The target is a transcriptional repressor from Actinomycetes, and the sequence used here may be just one of its domains. The binding site spans several helices and nearby loops, and mixes hydrophobic surface with polar and charged groups.

Target sequence: MTAHTRLALRLTPQRRAVLEALRASHDHPTAAELLSRVQQRSPGVGPATVYRTLGLLVRSGLAIEVNIGDGGGARYDGNTGPHDHLVCTRCRRVVDIVQPRPDLSGVAGTGFAVTGYDLLVYGICPDCQERWGTADAEETYPC

The starting design is a 64-residue minibinder: QPRFRFHSFEELRRFARRAIREQGYSLEQVAEAIAAAADDPEDAEFYRRAPSGGNPFFRELLSD

The binder's first helix meets the target's Ala32 and Pro47, its third covers Ala48, Thr49, Tyr51 and Arg52, and its fourth reaches Tyr51 and Gly73. Every structure and binding outcome described here is computed, not measured. Each mutant is made from the best design so far, called the parent, and compared with it. Edited residues always belong to the binder.

## Mutant 1

With Tyr25 to Trp and Ser63 to Ala, the binder is predicted to grip the target about as tightly as the parent. Both positions lie in loops, and neither makes steady contact with the target before or after. The edits appear to leave the interface alone, and the parent is kept.

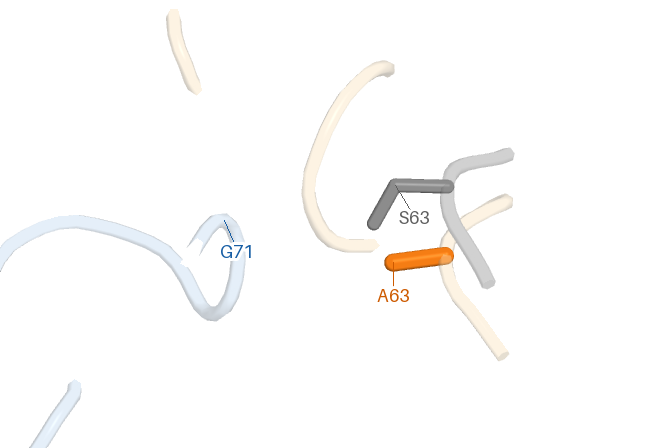
Ser63 to Ala near the target's Gly71, with the old side chain in gray, the new one in orange and target residues in blue. Here and below, any dashes link polar atoms that lie close in one sampled model; a bond that most other predictions lack is treated as absent in the text.

## Mutant 2

Phe57 to Glu hurts predicted binding severely. In the parent, this ring in the fourth helix rests against the target's Tyr51, whereas the mutant cannot be placed reliably on the target. Glutamate probably fails because it trades an aromatic surface for a charge that is costly to bury. Phe57 stays.

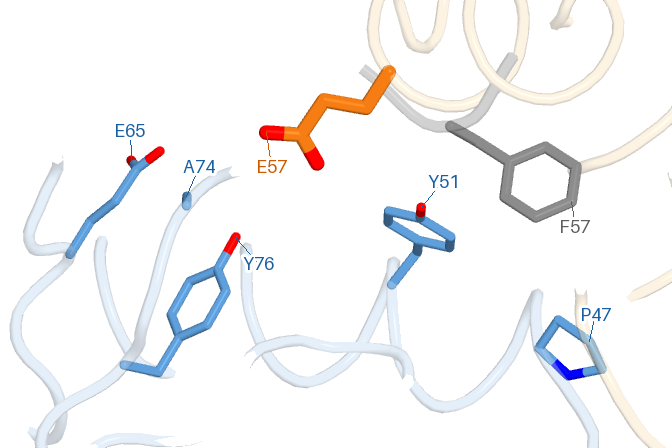
Phe57 to Glu, with the target's Pro47, Tyr51, Glu65, Ala74 and Tyr76.

## Mutant 3

The mutant combining Phe9 to Tyr and Leu12 to Ile is expected to bind less tightly than the parent. These first-helix residues originally touch the target's Ala32 and Pro47, respectively, and the mutant's placement is uncertain. The added hydroxyl or isoleucine's branch near the backbone could disturb the fit, but their effects cannot be separated. Both edits are dropped.

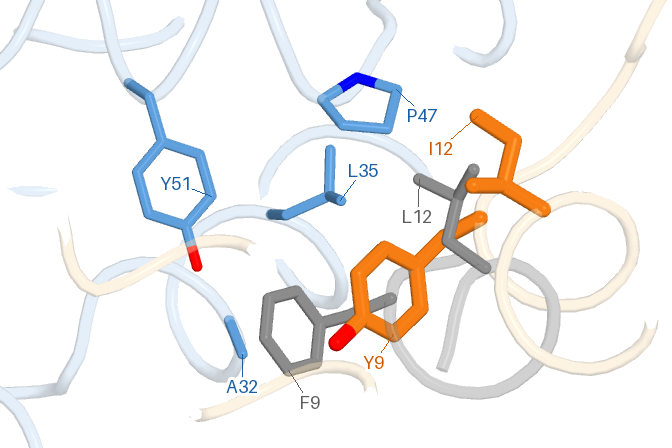
Phe9 to Tyr and Leu12 to Ile, with the target's Ala32, Leu35, Pro47 and Tyr51.

## Mutant 4

For Phe9 to Leu, the computed affinity holds steady. Leucine keeps the contact with the target's Ala32 and also reaches Leu35 and Pro47. This hydrophobic patch seems not to require a ring, though touching more of it brings no clear gain. The parent is unchanged.

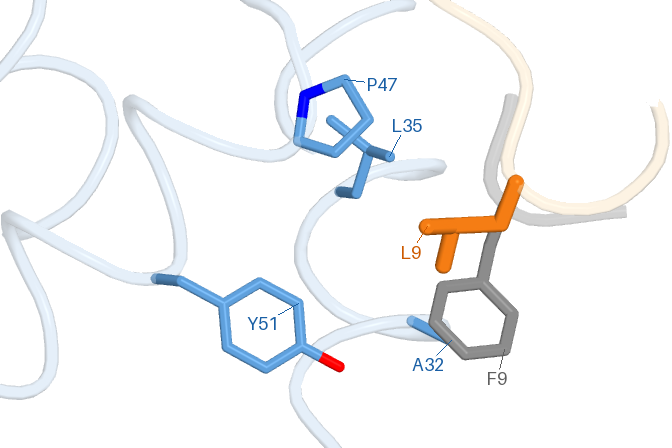
Phe9 to Leu, with the target's Ala32, Leu35, Pro47 and Tyr51.

## Mutant 5

Phe57 to Tyr is predicted to be strongly affinity-lowering. The parent's contact with the target's Tyr51 gives way to a complex with no dependable arrangement. Only a hydroxyl has been added, which suggests that the ring's tip has little room or no partner for a polar group. The edit is discarded.

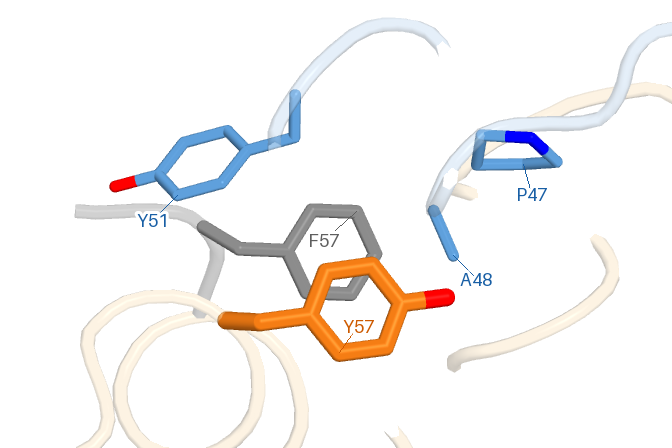
Phe57 to Tyr, with the target's Pro47, Ala48 and Tyr51.

## Mutant 6

The Phe9 to Met form grips the target about as tightly as the parent in the model. Flexible methionine retains the target's Ala32 and extends to Pro47 and Tyr51. As with leucine, a different nonpolar shape appears to serve equally well, so Phe9 remains.

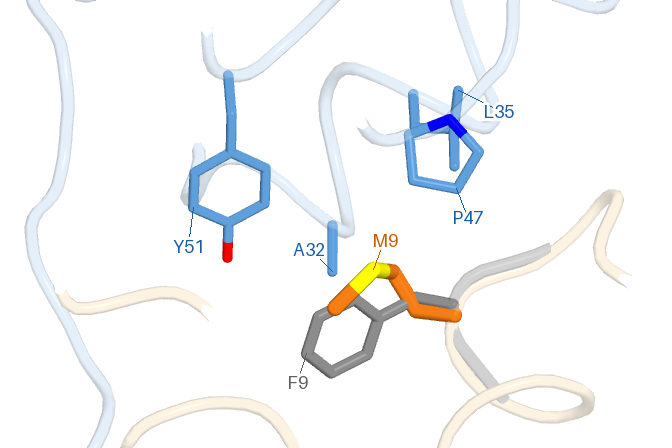
Phe9 to Met, with the target's Ala32, Leu35, Pro47 and Tyr51.

## Mutant 7

Together, Glu42 to Arg and Phe57 to His badly hurt predicted binding. Glu42, in the third helix, forms a salt bridge with the target's Arg52, while Phe57 touches Tyr51. The mutant has no reliable binding position. Arginine would face a like charge, and histidine is smaller and more polar than phenylalanine, so either could be responsible. Neither is kept.

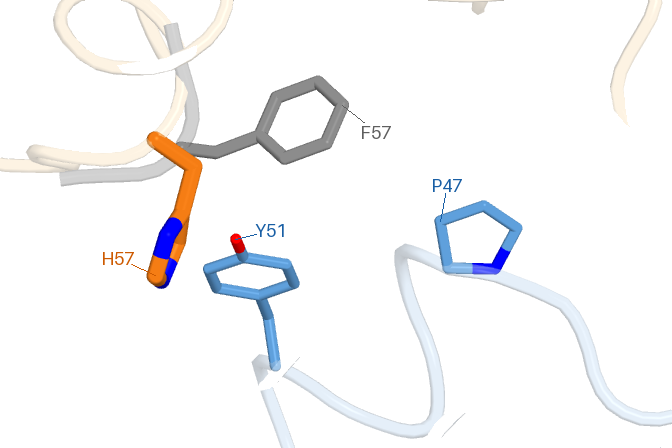
Phe57 to His near the target's Pro47 and Tyr51, with the mutant laid onto the parent's pose.

## Mutant 8

According to the model, Tyr47 to Val should bind less tightly than the parent. From the third helix, the binder's tyrosine lies against the target's Ala48 and hydrogen-bonds to its backbone. Valine is shorter and has no hydroxyl, which may explain why the mutant's docking is uncertain. Tyr47 is retained.

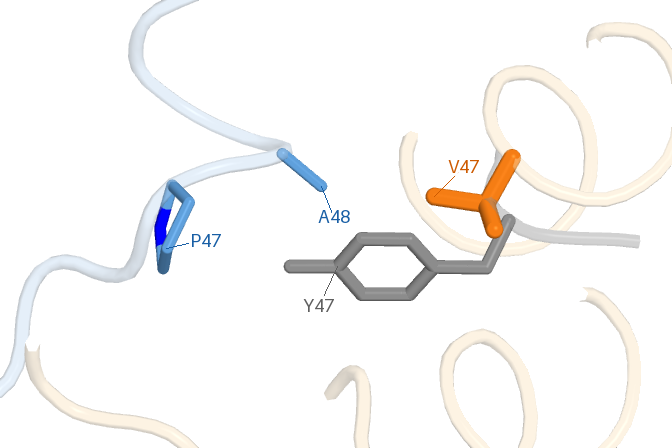
The binder's Tyr47 to Val, with the target's Pro47 and Ala48.

## Mutant 9

With Phe57 to Trp, the predicted affinity declines, though less steeply than with glutamate or tyrosine. The complex is too uncertain to show whether the contact with the target's Tyr51 survives. Tryptophan is aromatic but bulkier and carries a polar NH, so the position seems to favor phenylalanine's particular size and nonpolar character. The parent stands.

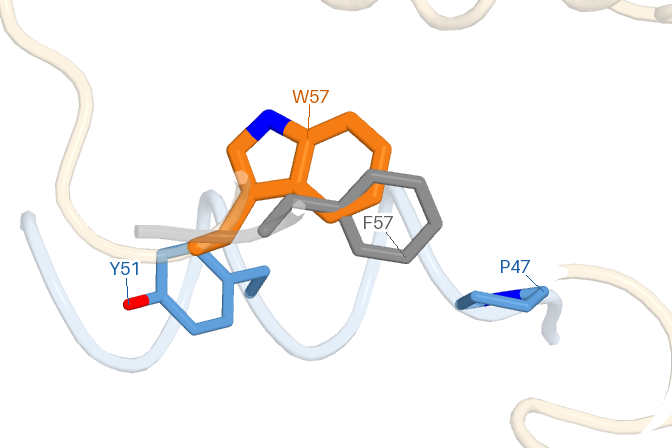
Phe57 to Trp, with the target's Pro47 and Tyr51.

## Mutant 10

The pair Ser8 to Met and Tyr47 to Ala is computed to be strongly affinity-lowering. Ser8, in a loop, only grazes the target's Leu35, whereas Tyr47 supplies packing and a hydrogen bond at Ala48. The mutant finds no convincing placement. Losing tyrosine is a plausible cause, given the valine result, but methionine may contribute. Both edits are set aside.

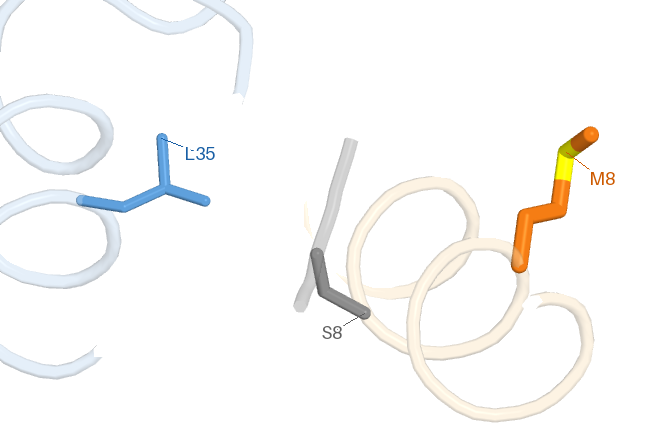
Ser8 to Met near the target's Leu35, with the mutant laid onto the parent's pose.

## Mutant 11

The Ala33 to Val form is predicted to grip the target more tightly. This position in the second helix has no steady target contact with either side chain. Elsewhere, the binder's Pro56 now settles against the target's Tyr51. Valine may adjust the binder's internal packing, although the contacts do not establish how. This mutant becomes the parent.

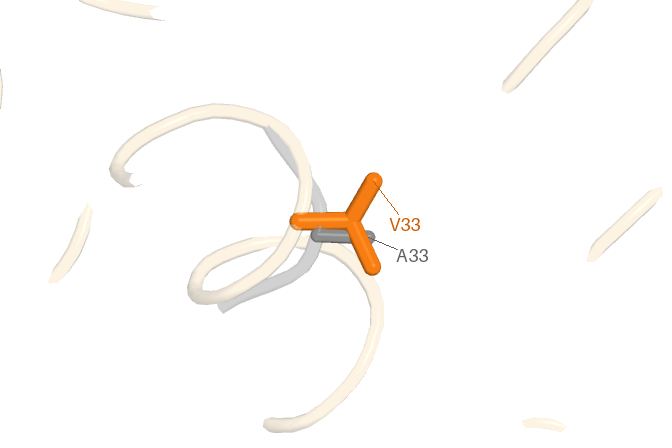
Ala33 to Val, with no target residue close enough to be drawn.

## Mutant 12

Phe46 to Gln does major harm to modelled binding. In the parent, this third-helix ring nestles among the target's Ala48, Tyr51 and Arg52. Polar glutamine probably cannot replace the broad, flat surface that suits these neighbors, and the mutant's position becomes unreliable. Phe46 stays.

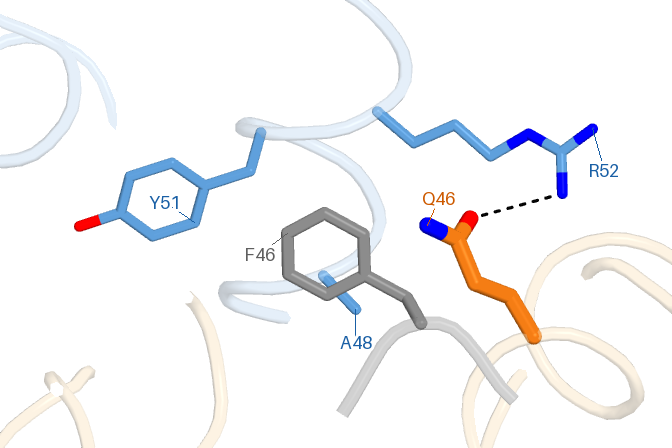
Phe46 to Gln, with the target's Ala48, Tyr51 and Arg52.

## Mutant 13

Combining Phe46 to Val with Glu60 to Tyr should, by prediction, give far weaker binding than the parent. Glu60, in the fourth helix, touches the target's Tyr51 and Gly73 and hydrogen-bonds to Tyr51 and the Ala74 backbone. The edits remove both its carboxylate and the Phe46 ring, and no trustworthy complex emerges. Either loss could matter, and neither edit is adopted.

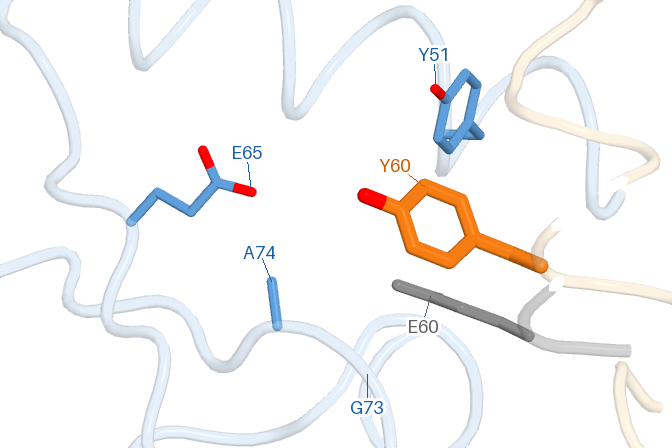
Glu60 to Tyr, with the target's Tyr51, Glu65, Gly73 and Ala74.

## Mutant 14

For His7 to Asn with Phe9 to Trp, the computed affinity improves greatly. In the loop before the first helix, Asn7 keeps the backbone hydrogen bond to the target's Gln39 and adds contact with Gly46. Trp9 touches the target's Ala32 and Tyr51, just as Phe9 does in the current parent.

The larger ring may cover this patch more fully, and asparagine may let the loop sit closer, but neither edit is tested alone. Both pass into the new parent.

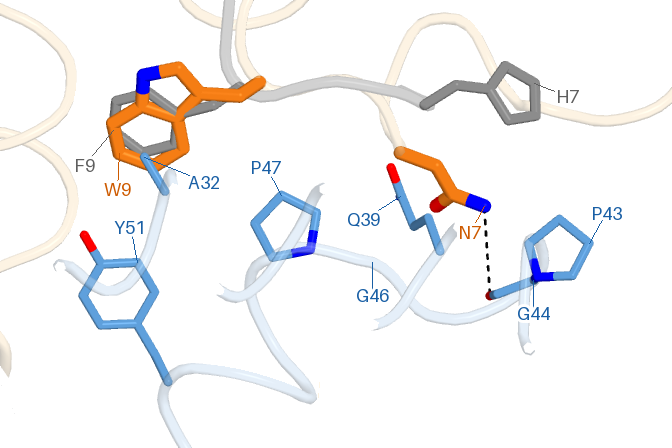
His7 to Asn and Phe9 to Trp, with target residues including Ala32, Gln39, Gly46, Pro47 and Tyr51.

## Mutant 15

Leu12 to Glu is predicted to be severely affinity-lowering. Leucine rests on the target's Pro47, and without it the binder has no well-defined placement. Proline's hydrocarbon ring offers nothing to offset a buried charge, which likely accounts for the loss. Leu12 is kept.

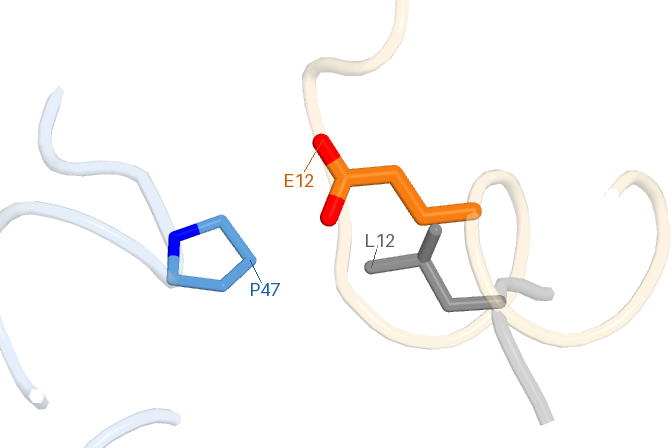
Leu12 to Glu, with the target's Pro47.

## Mutant 16

With Gln23 to Arg and Asp64 to Gln, the binder is expected to grip the target more tightly. Neither position, in the first helix and at the C-terminus respectively, contacts the target steadily before or after. The binder's N-terminal loop shifts, however. Asn7 leaves the target's Gln39 and Gly46, while Pro2 gains a backbone hydrogen bond to Gln14. Phe4 now touches the target's Gly46 and pairs backbone to backbone with Gly44.

The edits make the binder's net charge more positive, but the contacts do not explain how they move the loop. This mutant is the next parent.

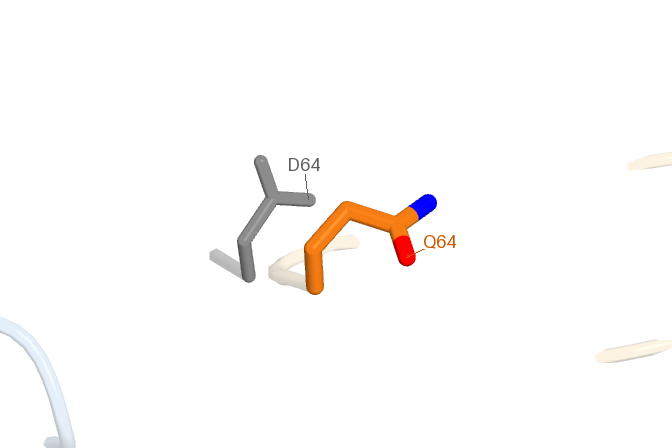
Asp64 to Gln, with no target residue near enough to be drawn.

## Mutant 17

Pro2 to Glu together with Phe4 to Leu sharply hurts predicted binding. The loop loses its hydrogen bonds to the target's Gln14 and Gly44 and its packing against Gly46 and Pro47, and neither new residue makes steady contact. Trp9 also loses touch with the target's Pro47. Proline's rigidity, phenylalanine's ring or both may hold the loop in place. The parent is retained.

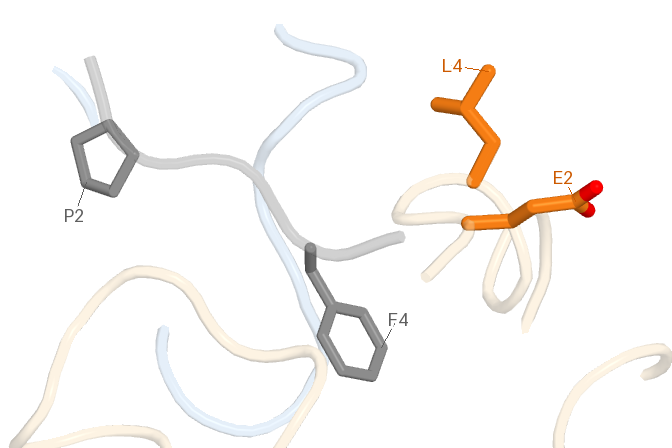
Pro2 to Glu and Phe4 to Leu, with the old binder laid onto the new pose and no target residue close enough to be drawn.

## Mutant 18

In the model, Gln1 to Pro should bind less tightly than the parent. Gln1 only brushes the target's Pro13 and Gln14, and proline makes no steady contact. Pro2 and Phe4 lose their links to the target's Gln14, Gly44 and Gly46, while Asn7 regains its bond to Gln39. Proline may constrain the chain's end unfavorably, and the edit is dropped.

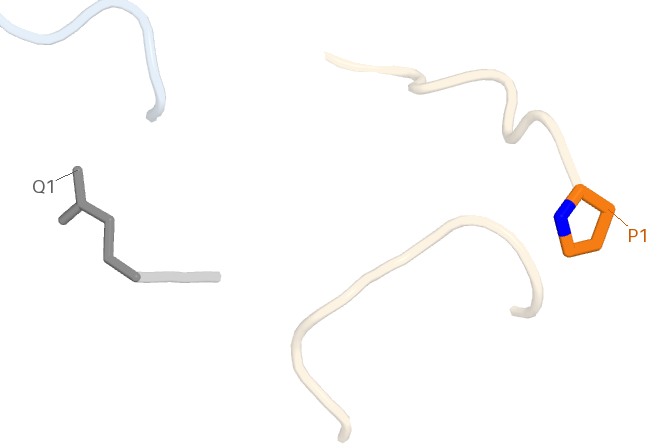
Gln1 to Pro, with the old binder laid onto the new pose and no target residue near enough to be drawn.

## Mutant 19

For Asp43 to Tyr with Pro56 to Lys, the predicted affinity declines steeply. Asp43, in the third helix, touches the target's Ala48, hydrogen-bonds to Thr49 and forms a salt bridge with Arg52. Pro56, in a loop, lies against the target's Tyr51. The mutant cannot be docked with confidence. Tyrosine removes a well-matched charge and lysine replaces a compact ring, so either may be to blame. Neither is carried forward.

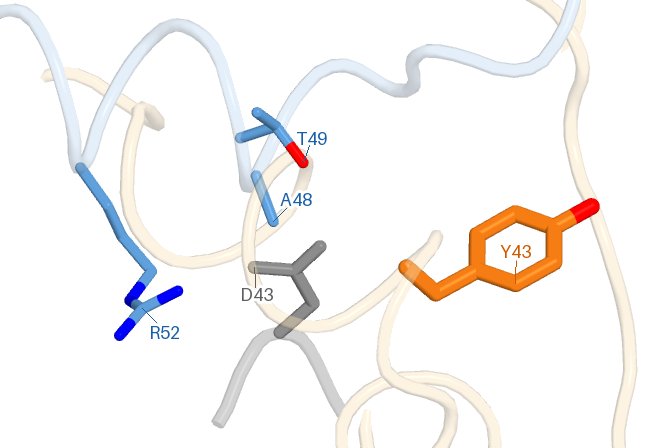
Asp43 to Tyr near the target's Ala48, Thr49 and Arg52, with the mutant laid onto the parent's pose.

## What this target wants from a binder

The best design overall is mutant 16, which carries His7 to Asn, Phe9 to Trp, Gln23 to Arg, Ala33 to Val and Asp64 to Gln. It is predicted to bind far better than the starting design, with a confidently modelled interface.

Final sequence: QPRFRFNSWEELRRFARRAIRERGYSLEQVAEVIAAAADDPEDAEFYRRAPSGGNPFFRELLSQ

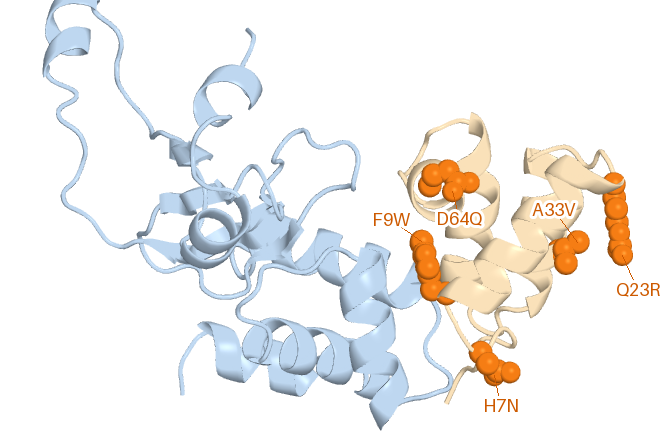
The whole final complex, with the target in pale blue, the binder in pale orange and the side chains that differ from the start as orange spheres.

The predictions favor nonpolar cover over the target's Pro47, Ala48 and Tyr51. The binder supplies it with Leu12, Phe46, Pro56 and Phe57, the last now resting on Pro47, while Tyr47 adds both a ring and a hydrogen bond to the Ala48 backbone. Position 9 accepts several hydrophobic side chains. Tryptophan, introduced alongside Asn7, ends up spanning the target's Ala32, Leu35, Pro47 and Tyr51.

Around this center, the models favor keeping the binder's acidic residues: Glu42 and Asp43 facing the target's Arg52, and Glu60 hydrogen-bonded to Tyr51. These were changed only in paired edits, so their individual worth is less certain. The predictions also favor an N-terminal loop in which Pro2 and Phe4 lie along the target's Gln14 and Gly44 to Pro47, and they suggest that edits away from the interface can improve the fit indirectly.

They disfavor a charge at binder position 12, small or polar replacements for Phe46, shortening Tyr47, proline at position 1, and every tested substitute for Phe57, even the closely related tyrosine.